The target is carboxymuconolactone decarboxylase from Pseudomonadota.

Target sequence: MTTRDTHSPAQTAFGDIASEFANLTDDILFNQVWKGQTLSSRQRSLITVSALVAMNRGEQLPFHLHRAIENGVSIEELSAVITHLAFYSGWPCAASAFERLKDVKIAQEQK

Starting minibinder sequence: SENDSAAEIVESIMSLLAAFGLGGKLDKMLEYLKEVAEDSPEARKALRRARRFLRGEKRRGSRYSARAIYNVVRILLAYAALAAGVENVDAFFI

A model of the two together, with the target as the first chain:
């Protein structure tokens, strides 16, 4: 199998209508911003999860909870983050985020 | 079976998702995985785990909502892409 026709995940997700956005996602967001040295990957995951919780982004949140764990954030820490945000960003978005954390735990049990 | 191709595993996952009202929801990701897992035994193993999860939930009469099943499967599929050596998998989730 050749891979010359295989696109990156960003090109697969957005490339048909948003090729420039897909290019920037790969080249800038993932390969420069996430690799910046001023903040660790752990810190960047905490920031990303917090923004997604606060804005109630349930579609994007499950993977970023998982990525936070891969970057060294414990489930206990994620629970604390979500609980903290309930007081600043609202109880409903925190409750929704906990449902997504439960989904992550289920997926981990399948490994 | 353990010898199923990536295409066979992916088609089975698509069929199982439809049983939960999730038909079509993950088609872009699953078509991508069909390609990248073809030459990756580790990715095919991860795909079989997703299939096993769905088969178990179907047999048992799932305790989980369709939304929860969708999220669990998305994460399991991400594991398969990572096992294939795919970088930047989170683009499917941004």
């Amino acid at each position: 199998m050749t891979t010359r026709d295989t696109h990156s995940p960003a090109q697969t997700a957005f490339g048909d209508i948003a090729s420039e956005f897909a290019n920037l996602t790969d080249d800038i967001l993932f390969n420069q911003v996430w690799k910046g040295q001023t903040l660790s990957s752990r810190q960047r995951s905490l920031i990303t999860v917090s923004a997604l919780v606060a804005m109630n982004r349930g579609e994007q949140l499950p993977f970023h909870l998982h990525r936070a764990i891969e970057n060294g954030v414990s489930i206990e820490e994620l629970s604390a983050v979500i609980t903290h945000l309930a007081f600043y960003s609202g109880w409903p978005c925190a409750a929704s985020a906990f449902e997504r954390l439960k989904d992550v735990k289920i997926a981990q049990e399948q490994k | 079976s353990e010898n199923d191709s990536a295409a066979e595993i992916v088609e089975s996952i698509m069929s199982l998702l439809a049983a939960f009202g999730l038909g079509g929801k993950l088609d872009k990701m699953l078509e991508y995985l069909k390609e990248v897992a073809e030459d990756s035994p580790e990715a095919r193993k991860a795909l079989r785990r997703a299939r096993r999860f769905l088969r178990g939930e179907k047999r048992r009469g799932s305790r989980y909502s369709a939304r929860a099943i969708y999220n669990v499967v998305r994460i399991l599929l991400a594991y398969a892409a990572l096992a294939a050596g795919v970088e930047n998998v989170d683009a499917f989730f941004i």

All structures and effects on binding described here come from computation, and none has been measured.

The first candidate makes the edit V72H in the starting design, and as a result much of the predicted affinity is lost. Binder V72, in helix 4, rests against target D103, I106 and A107. With histidine there, the complex cannot be modelled reliably, so there are no new contacts to compare. A larger, polar ring probably does not fit the space that valine fills. The starting design remains the template, the best design so far and the one on which edits are made.

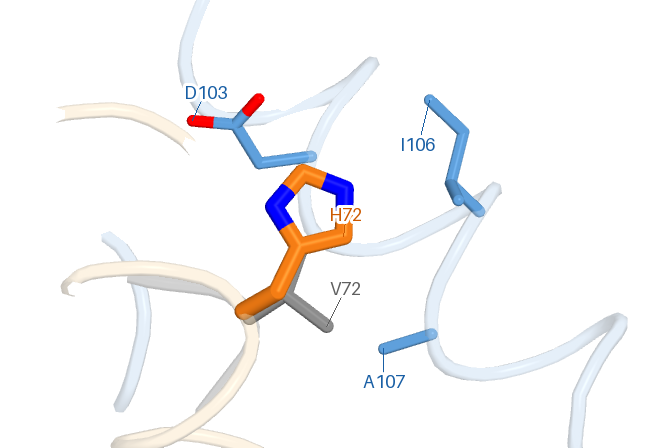
V72H beside target D103, I106 and A107, with the old side chain in gray, the new one in orange and target residues in blue. Here and below, any dashes link polar atoms that lie close in one sampled model; the text follows the consensus of the predictions, so the two can differ.

The D90A candidate's predicted grip on the target is tighter than the template's. Binder D90, in helix 5, lies against target F30 and F63 and forms a salt bridge with target R67. Alanine gives up the bridge but still touches both rings, which suggests that holding a carboxylate against this aromatic patch costs more than the bridge repays. D90A joins the template.

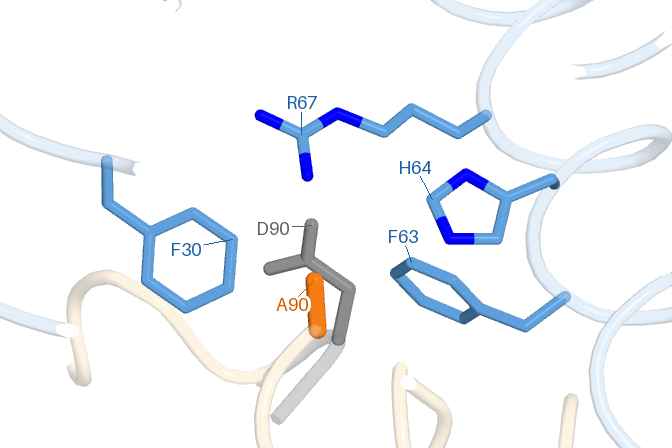
D90A with target F30, F63, H64 and R67.

Between the template and a candidate carrying both G56R and A68R, the better predicted binder is by far the candidate. Binder G56, in helix 3, has no lasting contact with the target, and A68, in helix 4, only grazes target D103. The new R56 hydrogen-bonds to target Q110. R68 forms salt bridges with target E99 and D103, hydrogen-bonds to the E99 backbone and lies along K102 and I106, although it also nears the positive charge of target R100. The long side chains appear to reach partners that the short ones cannot, but neither edit is tested alone, so neither can take the credit. Both are carried forward.

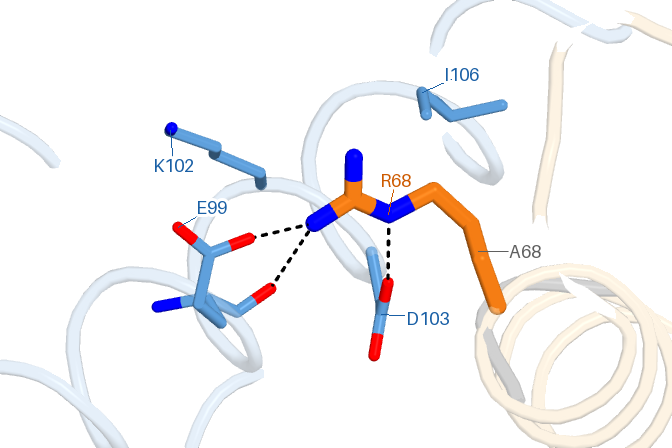
A68R with target E99, K102, D103 and I106.

As a result of N71W, predicted affinity drops sharply. Binder N71, in helix 4, sits against target P62 and D103 and hydrogen-bonds to D103. Tryptophan extends that footprint to target G58, E59 and R100 but loses the hydrogen bond. Other contacts shift as well: binder K28 loses its salt bridge to target D16, and binder Y70 its hydrogen bond to target E59. The bulky ring seems to disturb a close polar fit, and the edit is dropped.

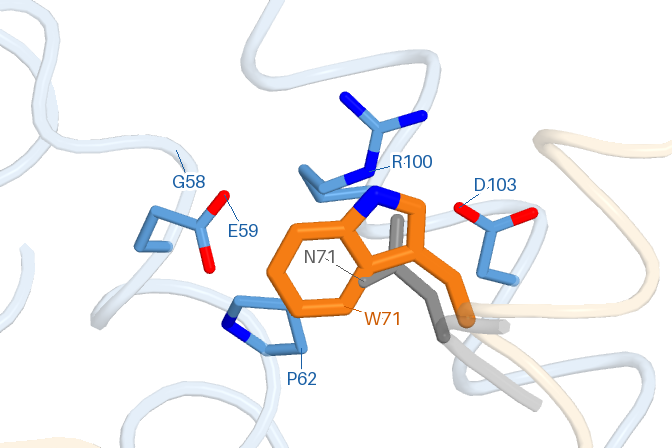
N71W among target G58, E59, P62, R100 and D103.

With A78Y, the modelled grip is about as tight as before. Binder A78, in helix 4, touches target F63. Tyrosine keeps that contact, reaches target H66 and E70, and hydrogen-bonds to E70, while binder L76 comes away from target A107. There appears to be room for a large side chain here, but the added contacts bring no clear benefit. The template keeps A78.

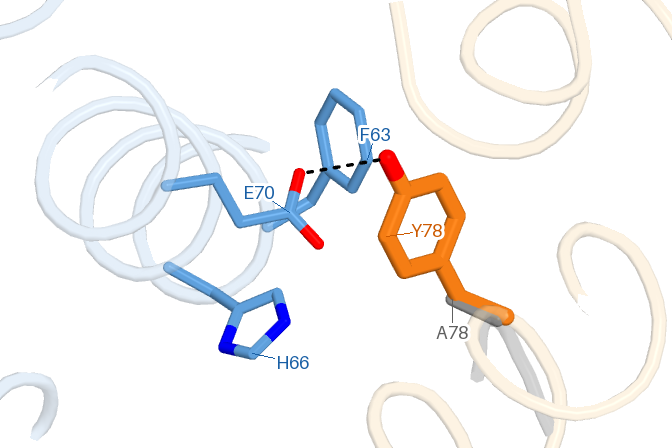
A78Y with target F63, H66 and E70.

Of the template and the candidate with L76E and I94V, neither is predicted to be the clearly better binder. Binder L76, in helix 4, leans on target A107 and Q110, which glutamate only brushes. Binder I94, at the end of the chain, touches target F14, F21, T25 and F30, whereas valine retains only F14. The contacts do not explain why this thinner packing costs so little. Neither edit is kept.

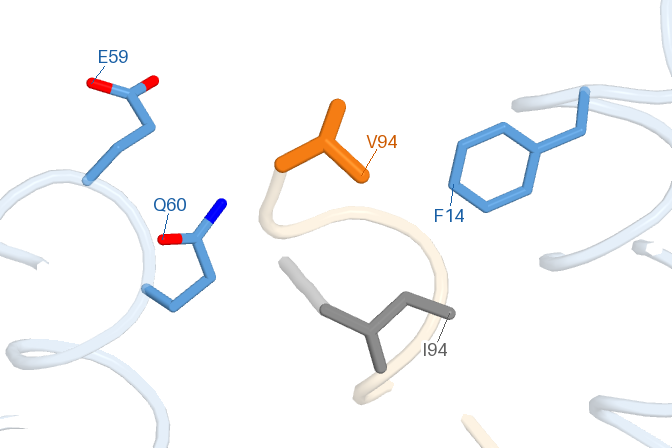
I94V with target F14, E59 and Q60, the old binder superimposed on the new pose.

K28I brings no appreciable gain or loss in predicted affinity. Binder K28, in helix 2, makes a salt bridge with target D16 and a hydrogen bond to the backbone of target A13. Isoleucine trades both for contact with target T12. Either the polar links are worth little, as is common where water competes for them, or the new packing makes up for them. The template is unchanged.

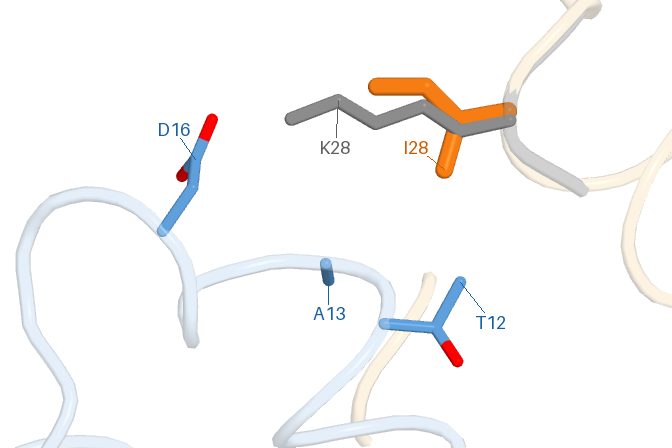
K28I with target T12, A13 and D16.

The N88L candidate is expected to hold the target more loosely than the template does. Binder N88 lies in the loop leading into helix 5 and touches target F30. Leucine meets target P9 and F63 instead, and binder A91 also loses its contact with F30. The edit may change how the loop seats the following helix, and it is not kept.

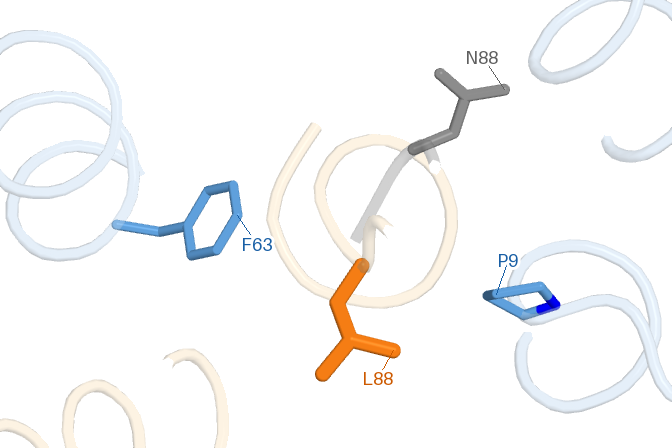
N88L with target P9 and F63, the old binder superimposed on the new pose.

Of the template and the N88I candidate, the template is the far better predicted binder. Isoleucine touches target F30 just as asparagine does, yet binder A91 again parts from that ring. Keeping the direct contact at position 88 is evidently not enough, which points toward an effect on the shape of the loop. N88 stays.

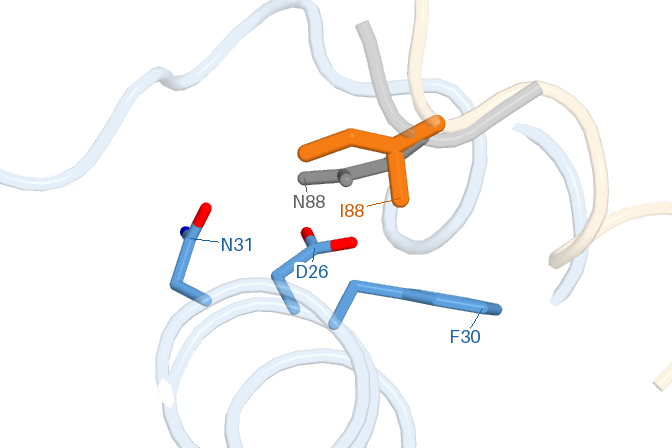
N88I with target D26, F30 and N31.

With N88V, a large share of the computed affinity is lost. Valine leaves target F30 and only skims target F63 and R67, and the contact between binder A91 and F30 disappears once more. Asparagine readily adopts backbone turns that hydrophobic residues find less comfortable, especially the β-branched isoleucine and valine. Such a turn would account for all three substitutions faring badly, and for leucine doing the least harm. The template retains N88.

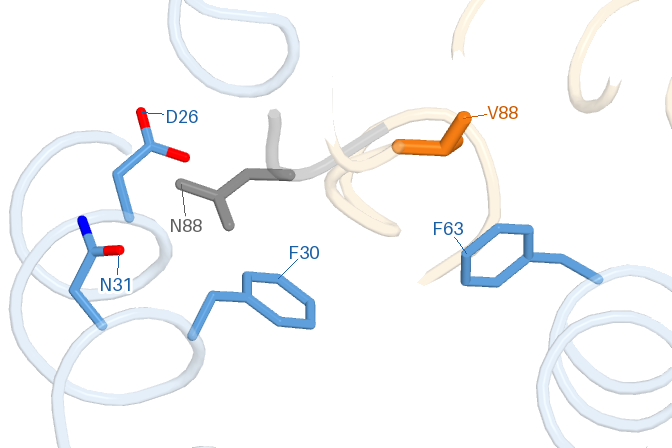
N88V with target D26, F30, N31 and F63.

The R74A candidate's predicted grip is hardly tighter or looser than before. Binder R74, in helix 4, forms a salt bridge with target E59 and hydrogen-bonds to its backbone. Alanine makes no persistent contact, and the hydrogen bond from binder Y70 to E59 goes too, while binder V89 gains contact with target F63. The polar links to E59 thus seem to add little overall. The edit is not adopted.

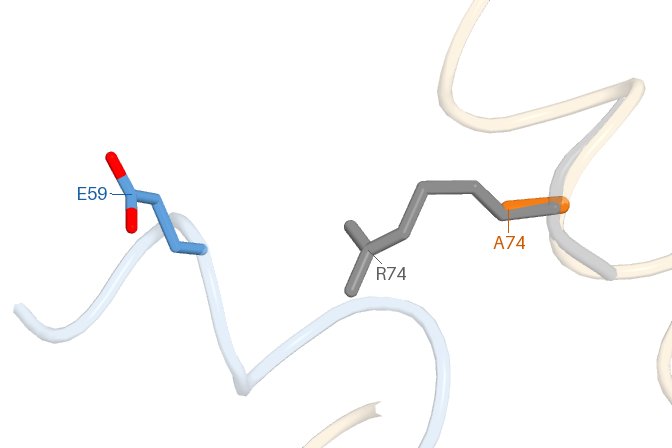
R74A beside target E59.

Set against the A90K candidate, the template is predicted to bind much better. Lysine keeps the contacts that binder A90 makes with target F30 and F63, but it also brings a positive charge up against target R67. Repulsion probably adds to the cost of placing a charge beside the rings. Alanine outperforms both aspartate and lysine here, suggesting that the site suits a small, uncharged side chain, and A90 stays.

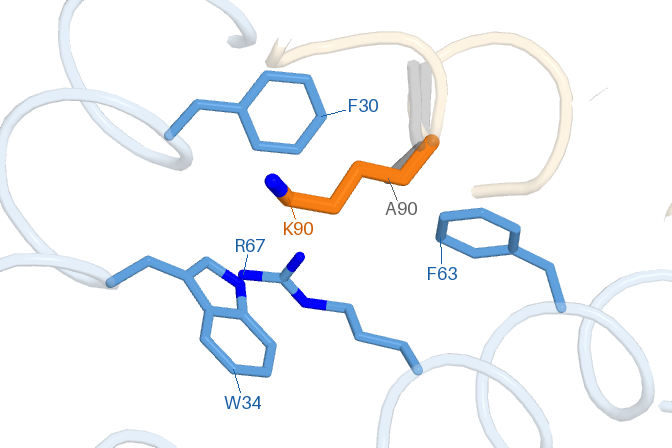
A90K with target F30, W34, F63 and R67.

As a result of R49I and R74N together, predicted affinity falls. Binder R49, in helix 3, lies against target Q110 and hydrogen-bonds to its backbone, while isoleucine keeps only the packing. Binder N74 loses the arginine's links to target E59, and elsewhere binder Y70 lets go of E59 and binder Y79 of target H66. Since R74A is tolerated, R49I is a plausible cause, but asparagine is also less suited to a helix than alanine, so the two effects cannot be separated. Both edits are dropped.

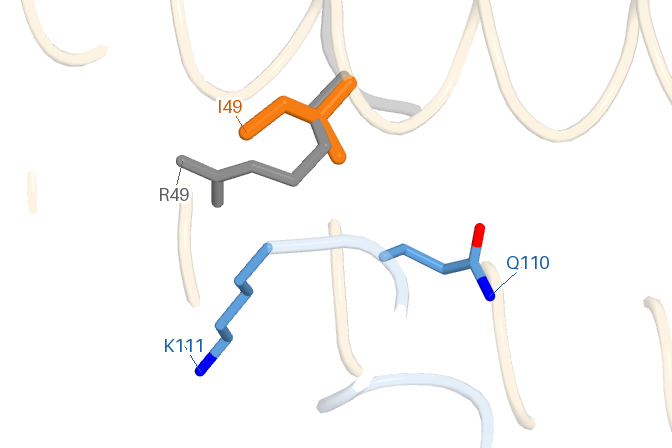
R49I with target Q110 and K111.

The A91W candidate has a looser modelled hold on the target. Binder A91, in helix 5, nestles against target P9, A10 and F30. Tryptophan keeps P9 and A10 and reaches target F14, F21 and T25, but gives up F30. Nearby, binder F92 loses target T12 and binder I94 loses target F21. The large ring appears to win its contacts at its neighbors' expense, and the template keeps A91.

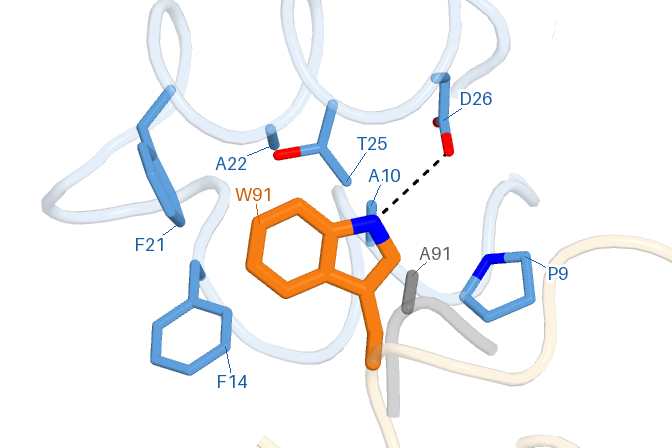
A91W among target P9, A10, F14, F21 and T25.

Between the template and the Y79F candidate, the predictions favor neither. Binder Y79, in helix 4, rests on target H66. Phenylalanine does too and adds target A107 and K111, while binder I75 slips away from H66. The tyrosine hydroxyl seems dispensable, but removing it offers no clear advantage, so the template stands.

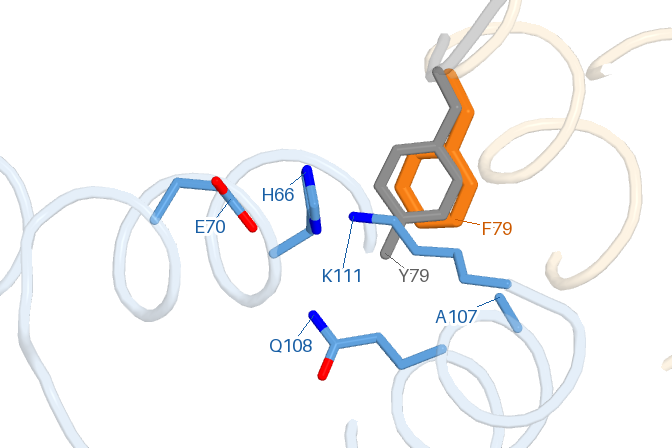
Y79F with target H66, E70, A107, Q108 and K111.

Y79R results in a gain in predicted affinity. Like tyrosine, arginine lies against target H66, and it adds a hydrogen bond to the backbone of target A107. Binder R52 also picks up a hydrogen bond to the backbone of target K111, though that bond appears with A78Y without an overall gain. Since phenylalanine touches A107 to no benefit, the likely advantage is a flexible side chain that can both pack and donate a hydrogen bond. Y79R is carried forward.

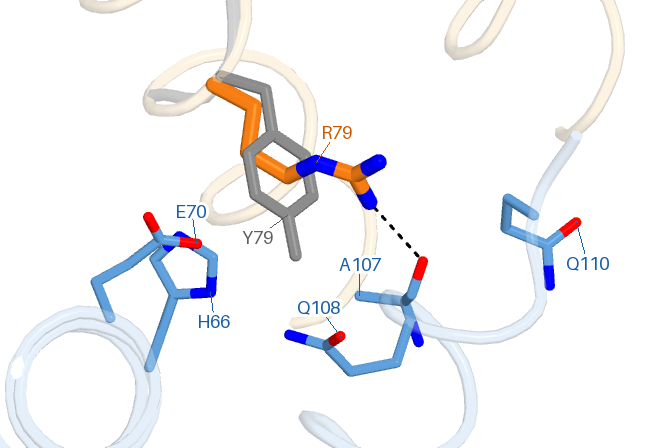
Y79R with target H66, E70, A107, Q108 and Q110.

The best design of the series carries G56R, A68R, Y79R and D90A. Its interface is modelled with confidence, and it is predicted to bind far better than the starting design.

Final sequence: SENDSAAEIVESIMSLLAAFGLGGKLDKMLEYLKEVAEDSPEARKALRRARRFLRREKRRGSRYSARRIYNVVRILLARAALAAGVENVAAFFI

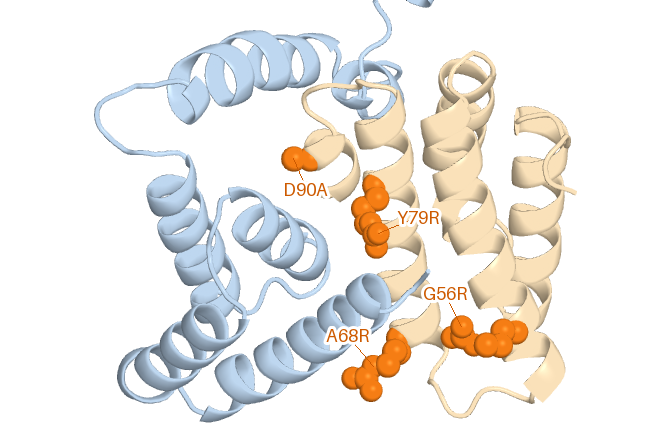
The whole final complex, with the target in pale blue, the binder in pale orange and the side chains that differ from the start as orange spheres.

The predictions favor a binder that covers two neighboring surfaces of this target. Along the target helix that runs through E99, D103, I106 and A107, they favor compact residues in the middle of binder helix 4: N71 to hydrogen-bond with D103, and V72 for close packing. The larger rings tried at these positions are very costly. Around them, arginine is favored at binder positions 56 and 68, tested only as a pair, and at 79, reaching the target's acidic side chains, Q110 and backbone. Binder R49 is worth keeping, although its role is not isolated.

On the hydrophobic surface around target P9, F30 and F63, the predictions favor alanine at binder positions 90 and 91, with asparagine at 88 in the preceding loop. They argue against a charge at 90, a bulky ring at 91, and a branched hydrophobic residue at 88. Binder positions 28, 74 and 78, and 76 with 94, tolerate the edits tried, so a contact gained or lost there is a poor guide to predicted affinity.